# Reshaping a minibinder against a Dyella rubredoxin

The target was a rubredoxin from Dyella, possibly one domain of a larger protein. The site ran from its cysteine-bearing loops and short strands along a largely nonpolar helical stretch to the C-terminal phenylalanine.

Target sequence: MTPACADGVLCTCCGRLYEASKGCPSIGIPAGTPWEDIPMNWRCPDCGAGRSSFESVEVIYQKAYCVLAEF

Starting binder, 90 residues: SIIKIMEKLIKELKKNGIGNELVDDIKEFVKDTGENIKKNKSKYKKKYKKLLKKLKKLFEKVRKDPEKYPTVLKYLAVLIVLLLKLVKKN

Predicted structure:
Amino acid sequence: MTPACADGVLCTCCGRLYEASKGCPSIGIPAGTPWEDIPMNWRCPDCGAGRSSFESVEVIYQKAYCVLAEF
Amino acid sequence: SIIKIMEKLIKELKKNGIGNELVDDIKEFVKDTGENIKKNKSKYKKKYKKLLKKLKKLFEKVRKDPEKYPTVLKYLAVLIVLLLKLVKKN
């Protein structure tokens, strides 16, 4: 179907995208680090939100699709 | 905040040269935050619904070719979900 379009998680507080292929090297997360391997005490470098504020892009697409089907 | 997501979407729309009419609408929302939203709840709900209709059209277009605008698609989806949560919360 479509390659790689659902790769990543988004901070729902500020919209920062985390992509495993890019990592977050400025704060010590190298490229290629899976979201599952990110430390639990990691915080969004833009807004300071914890991991619980991030949602997978796939889940966000699914929610948006369902909402738009009703609208 | 939703404003940061709106700013990121504006940046990506301009970068990719699509959805320019949405850019203006989103900028109006960024300007309208704060006490004005609270005083004009029903006007705010109308603006959300109008924006959601335009976001729906662009989301459906971008979904058909997701390899072309993957970052736009991601921010569109987040904004749609967040705006609807705000509408339902009220």
């Amino acid at each position: 179907m479509t390659p790689a379009c659902a790769d990543g998680v988004l901070c729902t507080c500020c919209g920062r995208l985390y992509e495993a292929s890019k990592g977050c090297p400025s704060i010590g997360i190298p490229a290629g680090t899976p979201w599952e391997d990110i430390p639990m005490n990691w915080r969004c470098p833009d807004c300071g939100a914890g991991r619980s504020s991030f949602e997978s892009v796939e889940v966000i697409y699914q929610k948006a699709y369902c909402v738009l089907a009703e609208f | 905040s939703i404003i940061k997501i709106m700013e990121k979407l504006i940046k990506e729309l301009k970068k990719n040269g699509i959805g320019n009419e949405l850019v203006d609408d989103i900028k109006e929302f960024v300007k309208d935050t704060g006490e004005n939203i609270k005083k004009n709840k029903s006007k705010y709900k109308k603006k959300y619904k109008k924006l959601l209709k335009k976001l729906k059209k662009l989301f459906e277009k971008v979904r058909k070719d997701p390899e072309k605008y993957p970052t736009v698609l991601k921010y569109l989806a987040v904004l749609i979900v967040l705006l609807l949560k705000l509408v339902k919360k009220n």

Binder helix 1 met the loop around target Cys14, helix 4 lay against target Leu68 and Phe71, and helix 5 spanned the strands and helical stretch. All structures and outcomes here were computed, and none was measured experimentally. Each mutant was made from, and compared with, the best design so far.

## Along the target's helical stretch

The first mutant was P70R+A77S. Binder Pro70 had grazed target Tyr61, while Ala77 rested against target Ile60 and Tyr61. The pair was predicted to improve binding and was kept. Arg70 formed a salt bridge with target Asp7, and Ser77 retained only Tyr61. The new charge pair may have helped, although binder Lys8 lost its own with target Asp46.

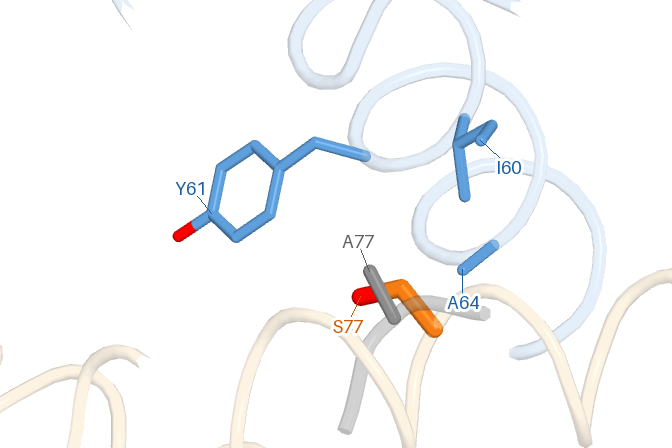
A77S beside target Ile60, Tyr61 and Ala64, with the old side chain gray, the new one orange and target residues blue. Here and below, any dashes link polar atoms that lie close in one sampled model; only those that persist from model to model count as bonds in the text.

K4M+K56Q replaced two binder lysines: Lys4 had brushed target Cys14 and Cys47, and Lys56 lay against target Leu68 and Phe71, hydrogen-bonding to the Leu68 backbone. Predicted affinity decreased. Met4 settled against Cys14, and Gln56 held on to Leu68 but lost Phe71, perhaps because glutamine has a shorter reach.

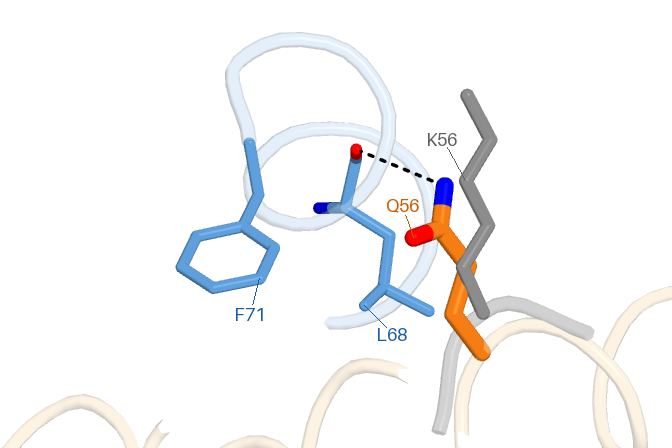
K56Q with target Leu68 and Phe71.

In F59V+R63F, the outgoing Phe59 had touched target Leu68, and Arg63 target Tyr65. This mutant was inferior by the score. It could not be placed reliably on the target, so no contacts were available to explain the result.

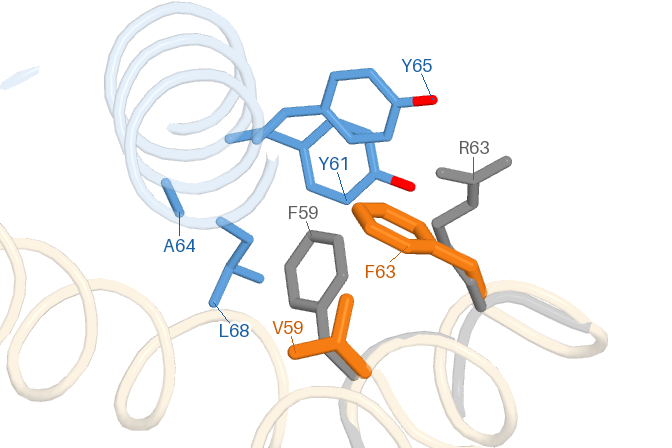
F59V+R63F laid onto the earlier pose, near target Tyr65 and Leu68.

K4R+R63A revisited binder Lys4, at the fringe of target Cys14 and Cys47, and Arg63, against target Tyr65. The change was predicted to be harmless, without gain, and was not kept. Arg4 only grazed target Asp46, Ala63 made no lasting contact, and binder Arg70 lost its bridge to target Asp7. Apparently neither that bridge nor the Arg63 contact was essential.

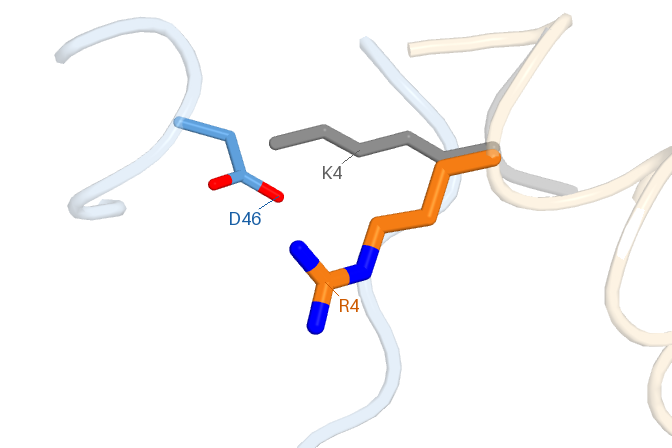
K4R near target Asp46, with the old binder laid onto the new pose.

Next came K4M+F59W, changing the lysine near target Cys14 and the phenylalanine on target Leu68. Predicted affinity increased, and both substitutions were carried forward. Met4 again met Cys14, while Trp59 spread across target Ala64, Tyr65 and Leu68. The broader indole plausibly buried more of the helix face, though its contribution was not isolated.

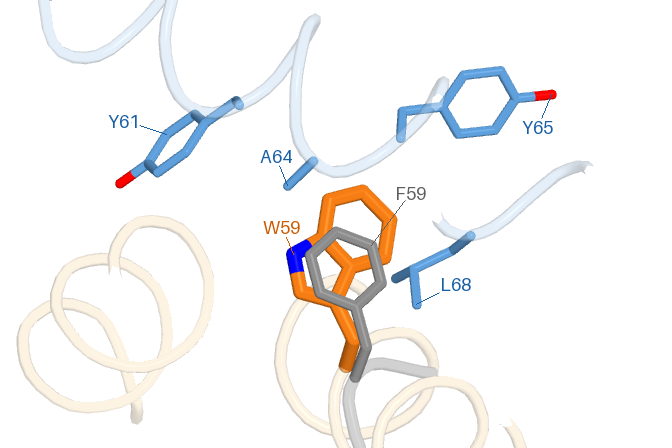
F59W with target Tyr61, Ala64, Tyr65 and Leu68.

K49W+V81E altered binder Lys49, which lay on target Phe71, and Val81, which sat against target Lys63 and Ala64. It was predicted to be severely damaging, and no dependable binding arrangement emerged. Burying a carboxylate in place of valine could be costly even near a lysine, but the tryptophan may also have contributed.

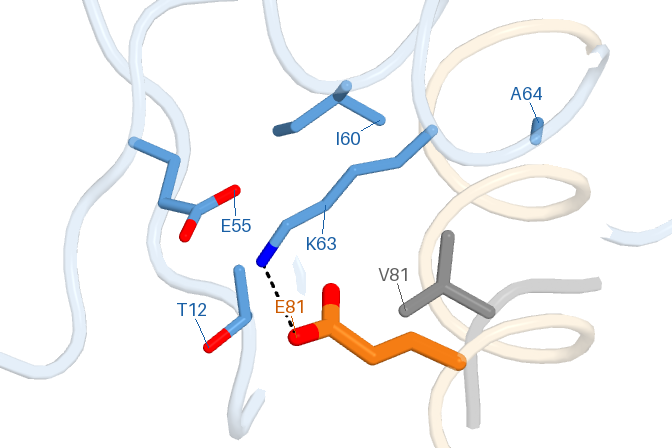
V81E among target Thr12, Ile60, Lys63 and Ala64.

## The cysteine loop and neighboring strands

Before K8R+L73Y+K74M, binder Lys8 hydrogen-bonded to the target Cys14 backbone, Leu73 touched target Tyr61, and Lys74 lay across target Leu10 and Leu17. The triple mutant was superior by the score and became the best design so far. All those contacts survived. Arg8 added packing against target Cys14 and Gly15 and a salt bridge to Asp46, Met74 reached target Val57, and binder Tyr75 gained a hydrogen bond to the Gly15 backbone. Arginine probably suited the polar loop, and uncharged methionine the greasy patch beside it.

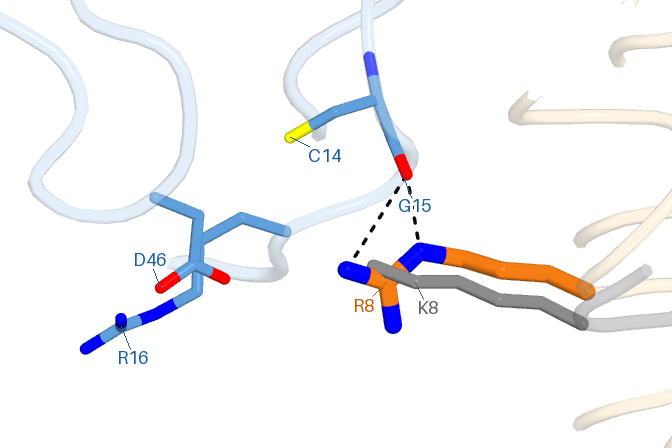
K8R with target Cys14, Gly15, Arg16 and Asp46.

Y75F+V81A removed the hydroxyl from the tyrosine bonded to target Gly15 and shortened the valine against target Lys63 and Ala64. Predicted affinity decreased sharply. Phe75 still touched Gly15 but made no hydrogen bond, and Ala81 had no persistent partner. Either loss could have been responsible.

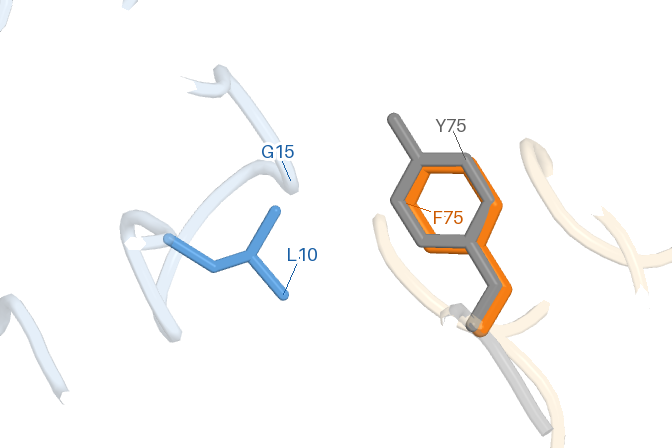
Y75F beside target Leu10 and Gly15.

I5M+W59M+M74W changed three nonpolar binder residues: Ile5 on target Thr12 and Cys14, Trp59 on the target helix, and Met74 on target Leu10, Leu17 and Val57. The combination was predicted to impair binding greatly. Without a trustworthy model of the complex the cause stayed open, but hydrophobicity alone seemed insufficient.

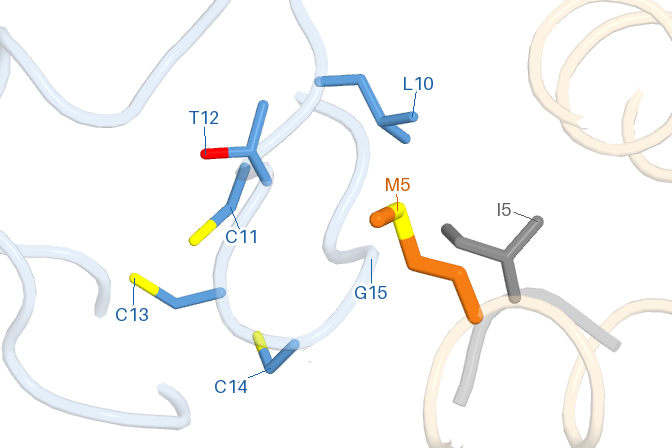
I5M beside the target segment from Leu10 to Gly15.

Y75T+S77R replaced binder Tyr75, bonded to target Gly15, and Ser77, against target Tyr61. It was far inferior by the score, and its placement was uncertain. Threonine was probably too short to reach Gly15, and arginine may have brought charge into a nonpolar seam.

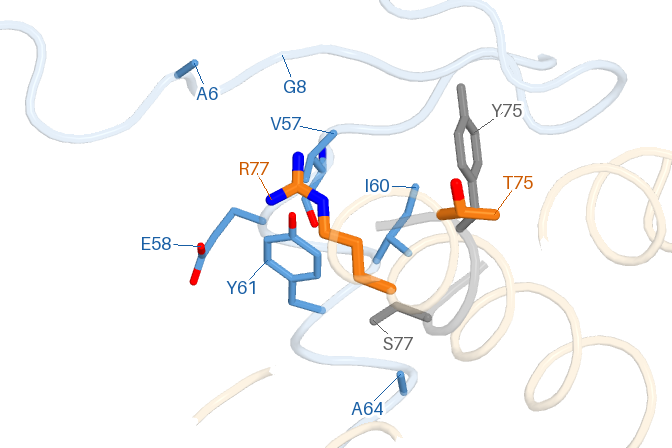
Y75T+S77R laid onto the earlier pose, near target Val57, Ile60, Tyr61 and Ala64.

In I5V+R70K+M74E, the old Ile5 had touched target Thr12 and Cys14, Arg70 by then met target Ala6 and paired with Glu19, and Met74 covered target Leu10, Leu17 and Val57. The set was predicted to be harmful. Val5 kept only Cys14, Lys70 only the salt bridge, and Glu74 only Leu10, while binder Tyr75 lost its hydrogen bond. An acid on the nonpolar patch was a likely liability.

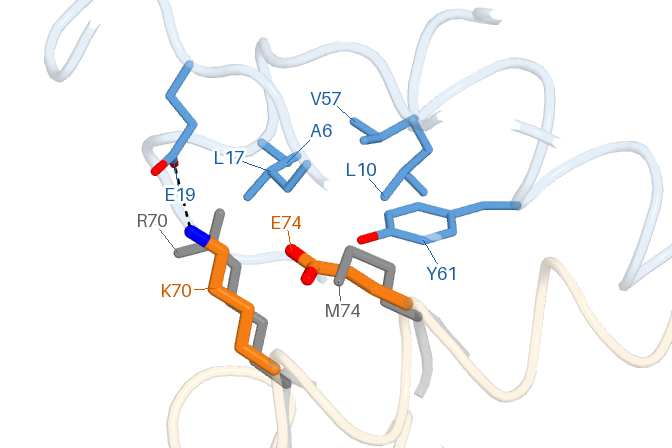
M74E+R70K with target Ala6, Leu10, Leu17, Glu19 and Val57.

## From the cysteine loop to the terminal phenylalanine

K49R+L52M+V78L involved binder Lys49 and Leu52, both on target Phe71, and Val78, on target Leu10 and Ile60. Predicted to be advantageous, it was adopted. Arg49 and Met52 stayed on Phe71, while Leu78 added target Thr12, which binder Ile5 gave up. The longer leucine may have filled the space between strand and helix better, though all three changes came together.

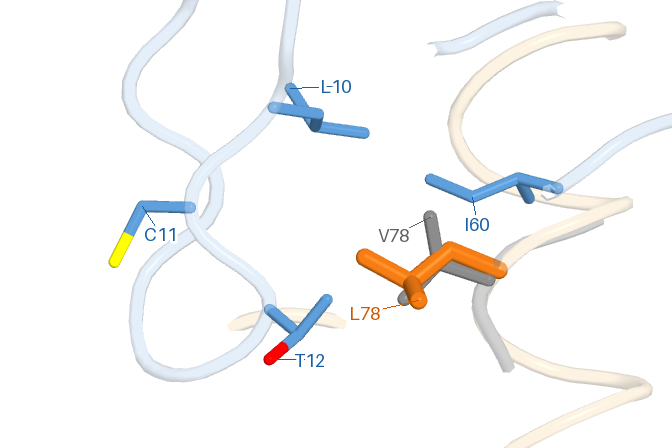
V78L with target Leu10, Cys11, Thr12 and Ile60.

R8T+M52W+Y75L exchanged binder Arg8 and Tyr75, bonded to the target backbone at Cys14 and Gly15 respectively, and Met52, on target Phe71. A large decrease in predicted affinity followed. Thr8 and Leu75 made no stable contacts, and Trp52 lay on target Ala64, Tyr65 and Leu68 instead. This suggested that the binder had shifted as it lost its hold on the loop.

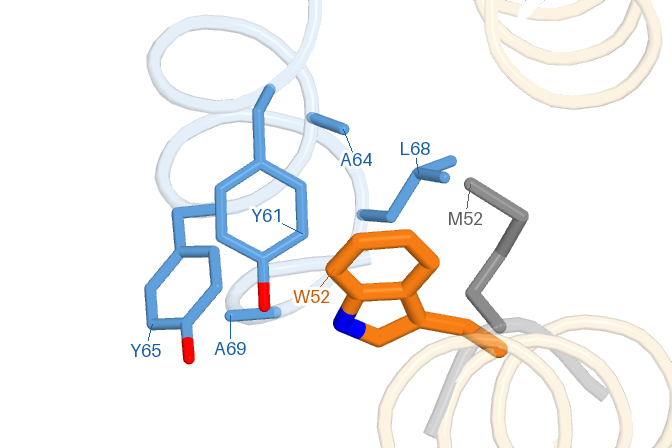
M52W near target Ala64, Tyr65 and Leu68, with the old binder laid onto the new pose.

R8N+Y75F+L82A changed the same two hydrogen-bonding residues along with binder Leu82, which skimmed target Thr12. It was predicted to be very harmful. Asn8 preserved the bond to target Cys14 without the packing, Phe75 scarcely reached target Gly15, and Ala82 had no regular partner. Binder Ser1, Met4 and Ile5 also lost loop contacts, as though helix 1 had loosened.

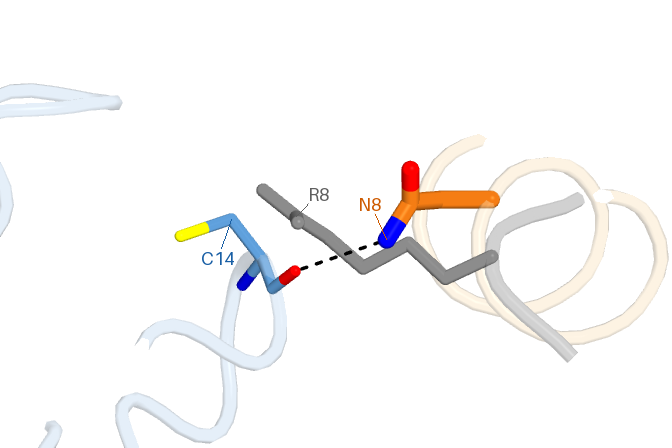
R8N beside target Cys14, with the old binder laid onto the new pose.

## The rim and the helix 4 face

K64A+V87Y concerned binder Lys64 and Val87, neither in sustained contact with the target. The pair was predicted to be helpful and was retained. The new residues made no lasting contacts either, although binder Lys53 now met target Phe71 and Arg70 met target Cys5. The contacts offered no direct explanation.

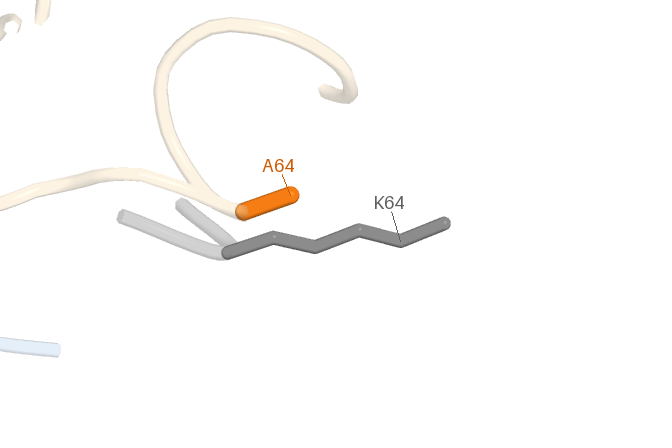
K64A, with no target residue near enough to draw.

R49G+W59I+S77M replaced binder Arg49 on target Phe71, Trp59 on target Ala64, Tyr65 and Leu68, and Ser77 on target Tyr61. Predicted affinity was essentially unchanged, so the mutant was set aside. Gly49 hardly met Phe71 and Ile59 kept only Leu68, but Met77 extended over Ala64 and Tyr65, and binder Tyr73 hydrogen-bonded to Tyr65. Helix 5 seemingly covered the surface that helix 4 had vacated.

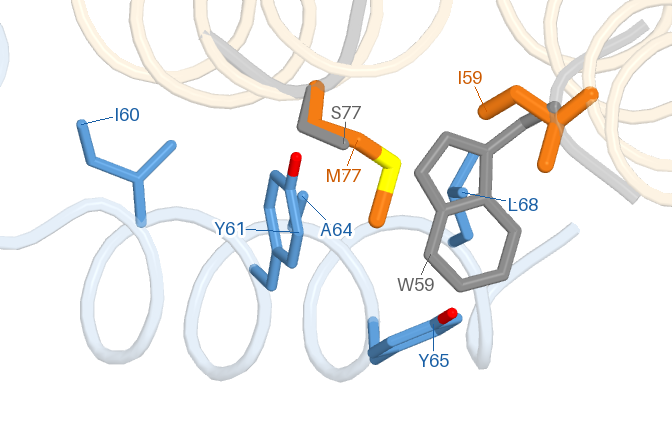
S77M+W59I with target Tyr61, Ala64, Tyr65 and Leu68.

In Y48F+M52Y+P66F, binder Tyr48 and Met52 had rested on target Phe71, while Pro66 had no consistent partner. The mutant was predicted to impair binding substantially. Phe48 only brushed Phe71, Tyr52 touched both it and target Leu68, and Phe66 grazed target Tyr61. Binder Lys53 and Lys56 both lost Phe71, so a ring at position 52 may have disrupted that cluster, though removing proline could also have altered helix 5.

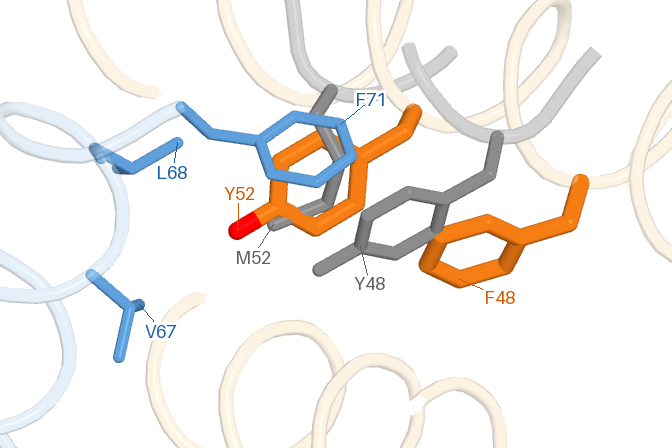
M52Y+Y48F with target Val67, Leu68 and Phe71.

## The whole interface

The best design overall was the one produced by K64A+V87Y. Far superior to the start by the score, and with a confidently predicted interface, it carried K4M+K8R+K49R+L52M+F59W+K64A+P70R+L73Y+K74M+A77S+V78L+V87Y.

Final sequence: SIIMIMERLIKELKKNGIGNELVDDIKEFVKDTGENIKKNKSKYKKKYRKLMKKLKKLWEKVRADPEKYRTVYMYLSLLIVLLLKLYKKN

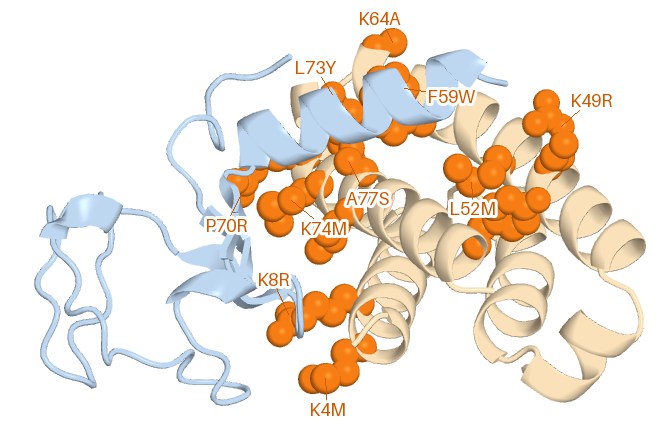
The final complex, with the target pale blue, the binder pale orange and side chains that differ from the start as orange spheres.

At the cysteine loop, the predictions favored side chains that both packed and hydrogen-bonded to the backbone: binder Arg8 at target Cys14, also pairing with Asp46, and binder Tyr75 at target Gly15. Nearby they favored aliphatic residues, with binder Met74 and Leu78 over the patch around target Leu10, and binder Val81 against target Lys63 and Ala64. The helix face around target Tyr65 appeared to want broad nonpolar cover, from binder Trp59 or from Ile59 with Met77. Target Phe71 was best accommodated by binder Tyr48, Met52 and the long stems of basic residues.

The predictions disfavored mutants that replaced binder Tyr75 or Val81, put glutamate or tryptophan at position 74, or put a large ring at position 52. Each of those substitutions came with others, so these cautions remained inferences from combinations.